Designing an antibody against a Corynebacterium DUF2267 protein

The target is a DUF2267 domain-containing protein from Corynebacterium, possibly just one domain of it. The site is mostly helical, with a largely nonpolar patch beside a stretch rich in charged residues.

Target sequence: MSDLKAILNDPTRDAVVGDLTNLANETVSNQSGVTGMAIKGAVGAATRVDDDALRKGINQLLPNIVEELTPHWDKYQSGGDKDSFGAYLAANEDEVTDSVLKIGDSFADRAPAAVGKVYSSLRGKVGKIVAPVLPEFGDIVERHAKS

Starting antibody Fv: VH: QVQLQESGPGLVAPSQSLSITCTVSGFSLSYEIINWVRQPPGKGLEWLGMIDWKDRTFYNSALKSRLSISKDNSKSQVFLKMNSLHTDDTARYYCAREDFGVLEYWGQGTTVTVSS VL: DIVLTQSPASLSASVGETVTITCRASGNAGTSLAWYQQKQGKSPQLLVYYAKYLNDGVPSRFSGSGSGTQYSLKINSLQPDDFGSYYCQHGVLDYTFGGGTKLEIK

Every structure and outcome here is computed, and none comes from a binding measurement. Numbering runs sequentially along each chain. Residues marked VH or VL are the antibody's, and unmarked ones are the target's. Each mutant is compared with the template, the best design so far.

Q: VH Glu32 forms a salt bridge with Lys125. VH Phe100 lies against Thr35, Ala38, Val118, Ser121 and Leu122. Is VH Glu32→Gln/VH Phe100→Gln expected to enhance or reduce affinity?

A: It is expected to reduce it greatly, and no reliable bound structure emerges. Losing both a charge pair and a ring that spans two target segments probably explains this.

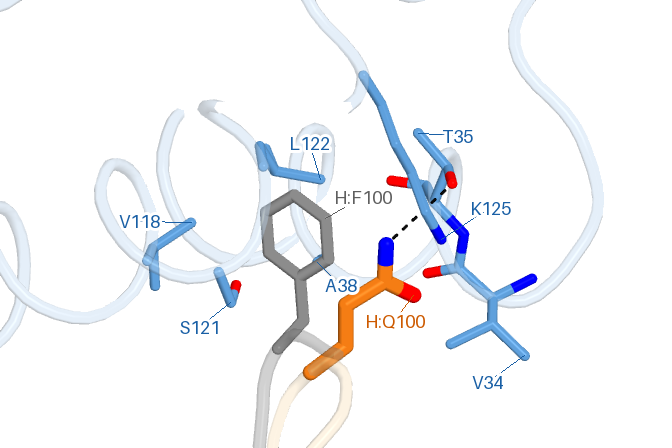
VH Phe100→Gln near Thr35, Val118 and Leu122, with the old side chain gray, the new one orange and target residues blue. The close-ups each come from a single predicted structure, whose polar contacts are dashed; the text follows the consensus of the predictions, so the two can differ.

Q: VH Ile33 touches Lys117 and Ser120, and VH Glu104 touches Val34. Could you assess whether VH Ile33→Ser/VH Glu104→Phe makes a better or worse binder?

A: A much worse one is predicted, with no dependable placement. Serine may leave a gap, or phenylalanine may crowd its neighbours.

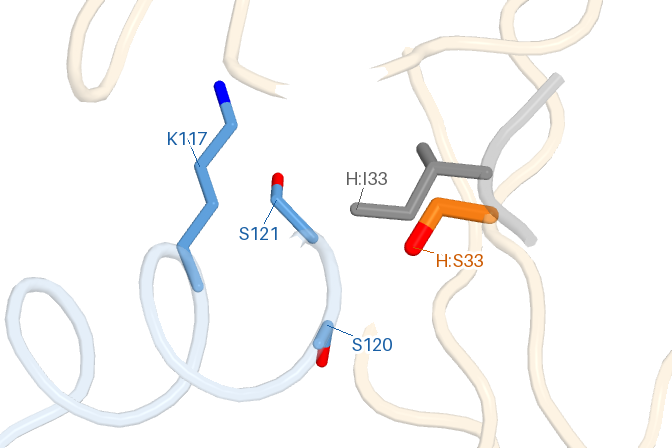
VH Ile33→Ser with Lys117, Ser120 and Ser121.

Q: VH Asp99 rests against Lys125 and pairs with its charge, while VL Tyr95 hydrogen-bonds to Lys117. VH Asp99→Glu/VL Tyr95→His: good idea or bad for binding?

A: Bad idea; predicted binding drops. Both polar links survive, but VH Glu99 lacks the close packing on Lys125, and VH Glu104 leaves Val34. Despite new contacts elsewhere with Arg123 and Lys117, the longer acid may fit less snugly.

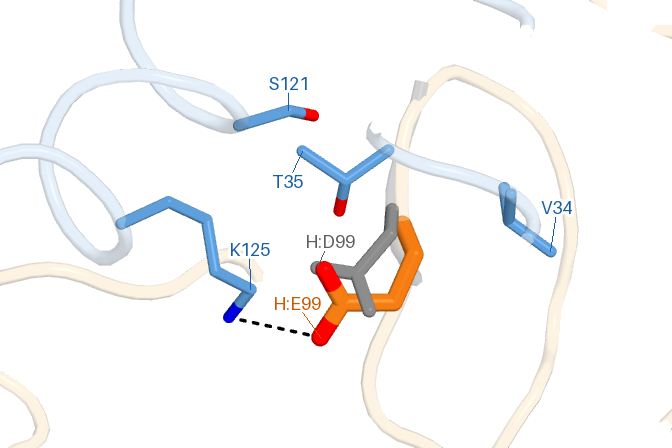
VH Asp99→Glu with Thr35, Ser121 and Lys125.

Q: VL Tyr49 covers Gly33, Val34 and Met37 and hydrogen-bonds to the Gly33 backbone. VL Leu93 touches Ala113, Ala114 and Lys117. True or false: VL Tyr49→Lys/VL Leu93→Trp strengthens binding.

A: False; modelled binding is far weaker and the pose uncertain. Lysine likely suits the nonpolar patch poorly, and tryptophan may be too bulky.

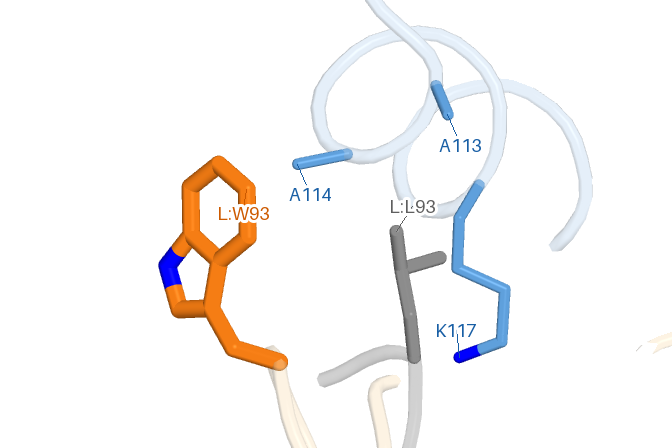
VL Leu93→Trp, overlaid on the template's pose, with Ala113, Ala114 and Lys117.

Q: VH Glu32 pairs with Lys125, and VL Tyr53 leans on Met37. Should VH Glu32→Asp/VL Tyr53→Met raise or lower affinity?

A: It is expected to lower it sharply. Both new residues keep their partners, and only the VH Glu104 contact with Val34 disappears, so the contacts do not explain so large a drop.

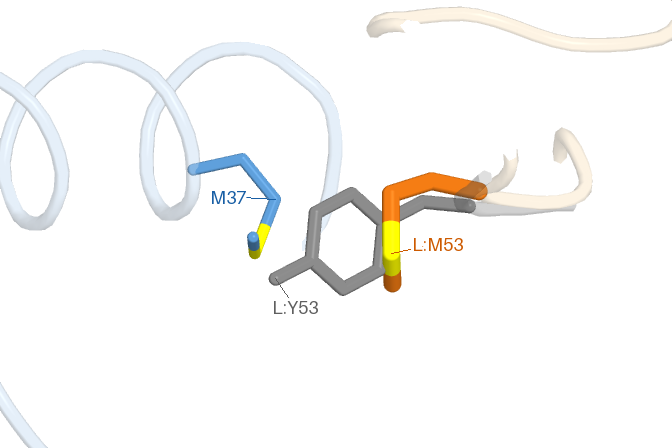
VL Tyr53→Met beside Met37.

Q: VH Phe100 spans the two segments, its backbone hydrogen-bonded to Ser121. VL Tyr50 covers Val34, Met37 and Ala38. Does VH Phe100→Thr/VL Tyr50→Leu give a better or worse binder?

A: A far worse one, by prediction. VH Thr100 keeps the backbone bond but packs only against Ala38, and VL Leu50 reaches only Met37. VH Asp99 gains contacts with Val34 and Thr35, while VH Glu32 and VH Glu104 lose their partners. The smaller side chains probably leave nonpolar surface uncovered.

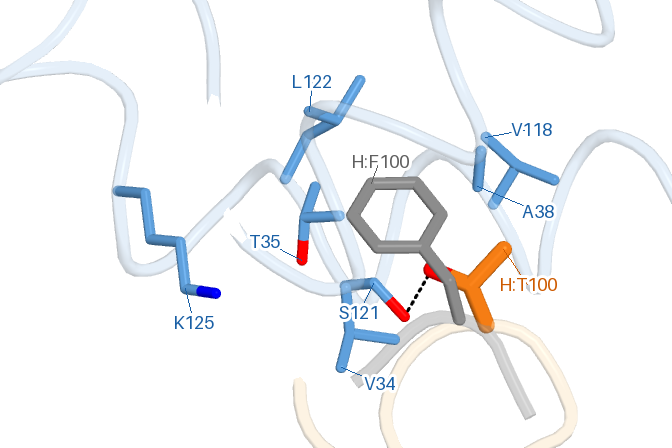
VH Phe100→Thr with Ala38, Val118, Ser121 and Leu122.

Q: VH Glu98 and VH Asp99 form salt bridges with Lys117 and Lys125, respectively. Is VH Glu98→Leu/VH Asp99→Phe a good or bad idea?

A: Bad; computed binding falls steeply, leaving no trustworthy pose. Greasy side chains cannot balance the lysines' charges, which is the likely cause.

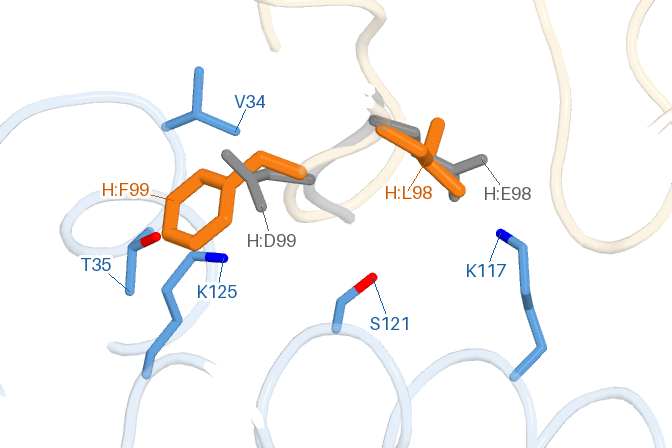
VH Glu98→Leu/VH Asp99→Phe, overlaid on the template's pose, with Lys117 and Lys125.

Q: VH Glu98 pairs with Lys117, and VL Tyr53 touches Met37. True or false: VH Glu98→Pro/VL Tyr53→Asn tightens binding.

A: False; predicted binding is much weaker, and the complex cannot be placed reliably. Proline removes the charge and may distort CDR-H3, though this pair cannot settle the blame.

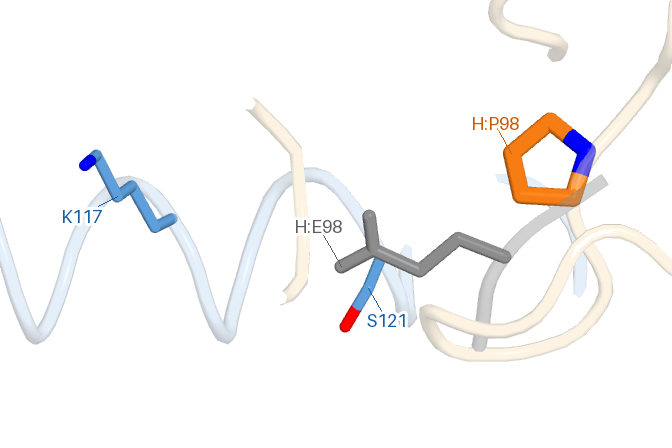
VH Glu98→Pro with Lys117 and Ser121.

Q: VH Val102 touches Val34, which VL Tyr50 covers along with Met37 and Ala38. Is VH Val102→Trp/VL Tyr50→Val expected to enhance or reduce affinity?

A: A large reduction is expected, without a convincing bound structure. Bulk added on one side of Val34 apparently cannot replace the ring removed from the other.

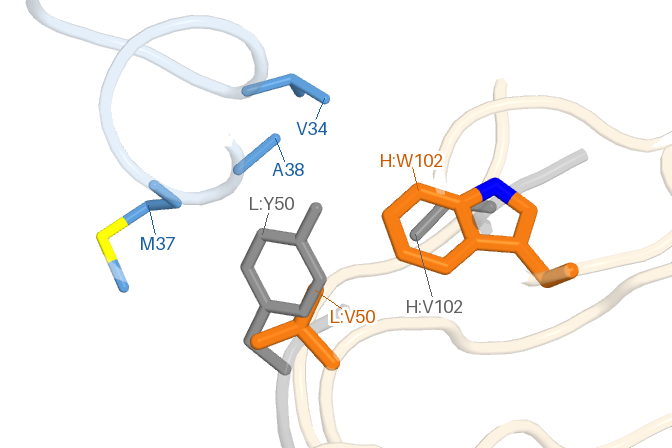
VL Tyr50→Val/VH Val102→Trp with Val34, Met37 and Ala38.

Q: VH Tyr31 rests on Gly124. VL Val92 touches Ala114, and its backbone hydrogen-bonds to Lys117. Would you judge VH Tyr31→Asp/VL Val92→Ser a better or worse binder?

A: A better one is predicted, and it becomes the template. VH Asp31 stays on Gly124 and adds a salt bridge to Arg123. VL Ser92 gives up Ala114 but keeps the backbone bond, which needs no particular side chain. The new charge pair plausibly helps, though its effect is not isolated.

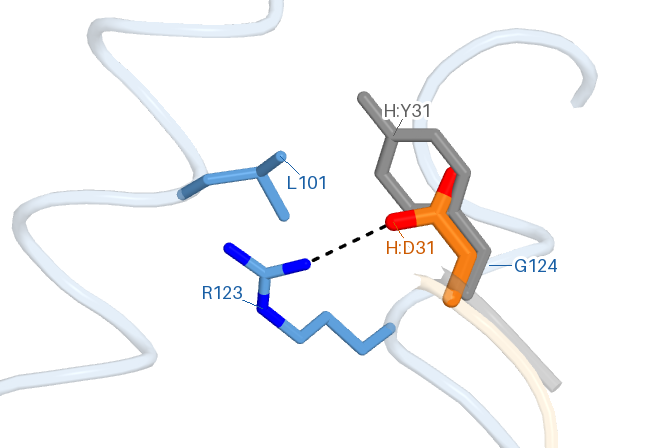
VH Tyr31→Asp with Arg123 and Gly124.

Q: VH Glu32 pairs with Lys125, and VH Phe100 sits among Ala38, Val118 and Leu122. VH Glu32→Ile/VH Phe100→Asp: good idea or bad?

A: Bad; predicted affinity plunges, and no credible pose remains. Both seem mismatched, with a hydrocarbon facing a charge and an acid facing nonpolar residues.

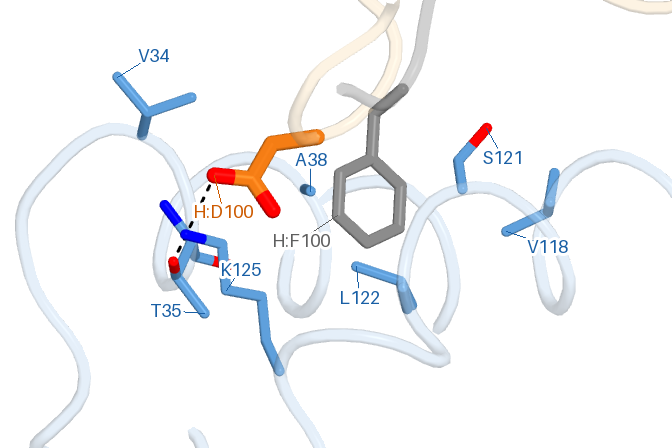
VH Phe100→Asp with Ala38, Val118 and Leu122.

Q: VH Asp52 hydrogen-bonds to Ser120, and VL Tyr53 touches Met37. True or false: VH Asp52→Glu/VL Tyr53→Asn strengthens binding.

A: True; modelled binding improves, and both mutations join the template. Each keeps its contact, while VH Arg56 loses its hydrogen bond to Ser120, so the contacts offer no clear reason. Since VL Asn53 is tolerated here, VH Pro98 was probably the trouble in their earlier pairing.

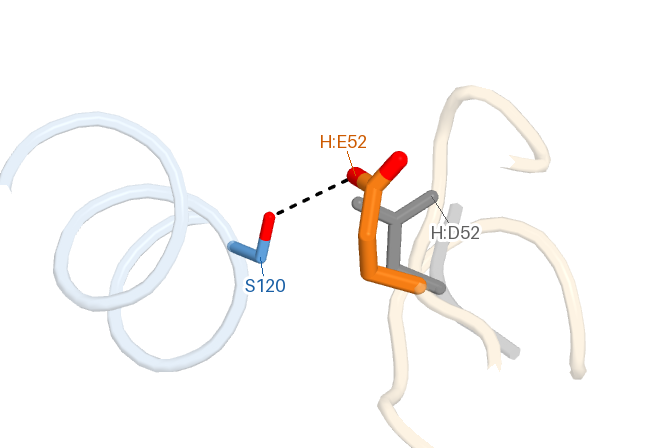
VH Asp52→Glu beside Ser120.

Q: VH Trp53 touches Asp105, Tyr119, Ser120 and Arg123 and hydrogen-bonds to Ser120. VL Tyr95 hydrogen-bonds to Lys117. Should VH Trp53→Arg/VL Tyr95→Thr raise or lower affinity?

A: It is expected to raise it, and this mutant becomes the template. VH Arg53 forms salt bridges with Asp105 and Asp109 and still touches Tyr119. VL Thr95 makes no lasting contact, but the VL Leu93 backbone now bonds to Lys117. The two salt bridges likely outweigh repulsion from nearby Arg123.

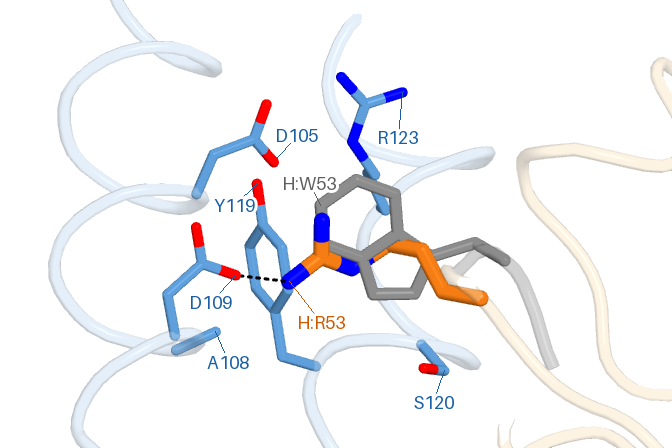
VH Trp53→Arg with Asp105, Asp109, Tyr119 and Arg123.

Q: VH Glu32 pairs with Lys125, and VL Tyr50 now covers Met37 and Ala38. Does VH Glu32→Met/VL Tyr50→Trp make a better or worse binder?

A: A much worse one is predicted, with no settled pose. Methionine cannot form the salt bridge, and the larger ring may not fit.

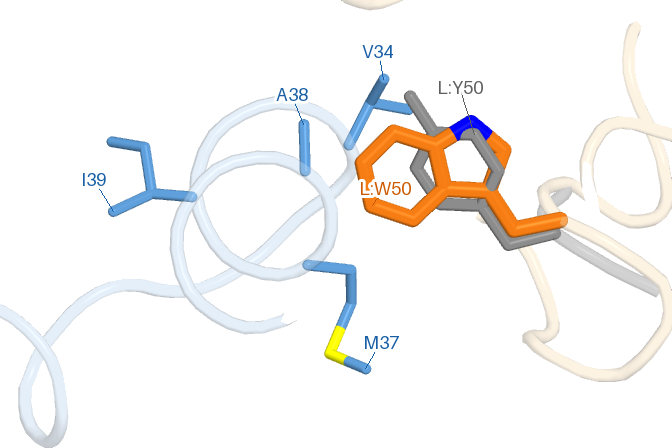
VL Tyr50→Trp, overlaid on the template's pose, with Val34, Met37 and Ala38.

Q: VH Asp31 pairs with Arg123 and touches Gly124. VL Leu93 contacts Ala113 and Lys117, bonding to the latter through its backbone. Is VH Asp31→Ser/VL Leu93→Phe a good or bad idea?

A: Bad; computed binding drops. VH Ser31 offers Arg123 only a hydrogen bond, and VL Phe93 gains Ala114 but loses the backbone bond. VH Arg53 trades its Asp109 salt bridge for contact with Ser120 and Arg123. Weaker charge pairing is a plausible cause.

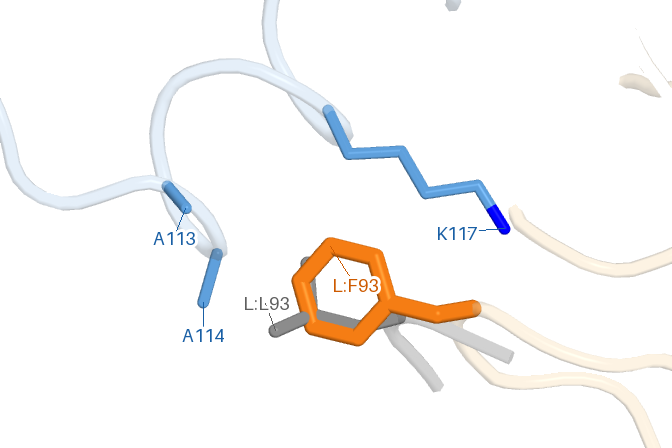
VL Leu93→Phe with Ala113, Ala114 and Lys117.

Q: VH Glu104 touches Val34, and VL Tyr50 covers Met37 and Ala38. True or false: VH Glu104→Arg/VL Tyr50→Ala improves binding.

A: False; predicted binding is far weaker and the placement unreliable. Alanine probably exposes the patch, and the charge reversal may add to the damage.

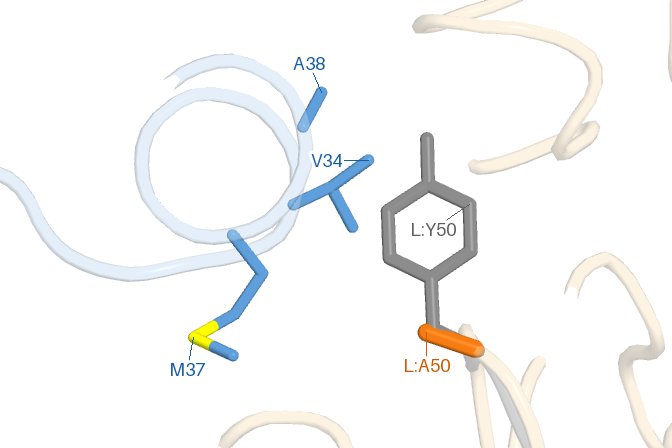
VL Tyr50→Ala, overlaid on the template's pose, with Val34, Met37 and Ala38.

The best design carries VH Tyr31→Asp/VH Asp52→Glu/VH Trp53→Arg and VL Tyr53→Asn/VL Val92→Ser/VL Tyr95→Thr. It is predicted to bind far better than the starting antibody, with a confidently modelled interface.

Final sequence: VH: QVQLQESGPGLVAPSQSLSITCTVSGFSLSDEIINWVRQPPGKGLEWLGMIERKDRTFYNSALKSRLSISKDNSKSQVFLKMNSLHTDDTARYYCAREDFGVLEYWGQGTTVTVSS VL: DIVLTQSPASLSASVGETVTITCRASGNAGTSLAWYQQKQGKSPQLLVYYAKNLNDGVPSRFSGSGSGTQYSLKINSLQPDDFGSYYCQHGSLDTTFGGGTKLEIK

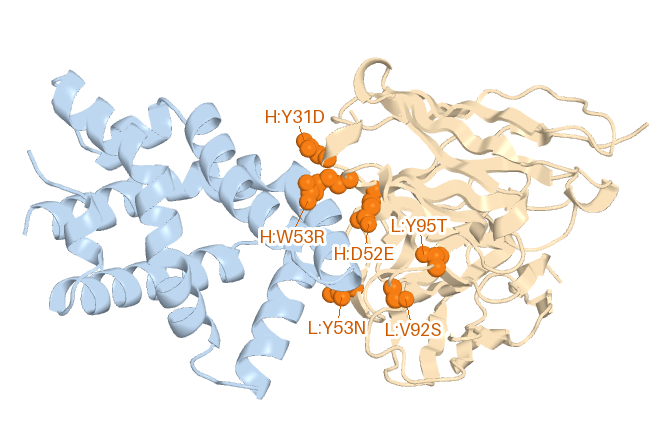
The final complex, with the target pale blue, the antibody pale orange and the side chains that differ from the start as orange spheres.

The predictions favor matching this target's charges: acids at VH 31 for Arg123, VH 98 for Lys117, and VH 32 and 99 for Lys125, with VH Arg53 and VH Lys54 facing the Asp105 and Asp109 patch. They also favor VH Phe100 between the two segments, and VL Tyr49, VL Tyr50 and VH Val102 over the surface from Gly33 to Ala38. VH Ile33 and VL Leu93 pack against Lys117, and VH Glu52 supplies a hydrogen bond to Ser120. Smaller polar residues are accepted at VL 53, 92 and 95.

The predictions argue against stripping the lysines of their acidic partners, shrinking the central rings or enlarging VL Leu93. Every mutant altering VH Glu32, VH Glu98, VH Phe100, VH Glu104 or VL Tyr50 fares far worse, even one that keeps the charge at VH 32. Because the mutations come in pairs, each position's share remains an inference.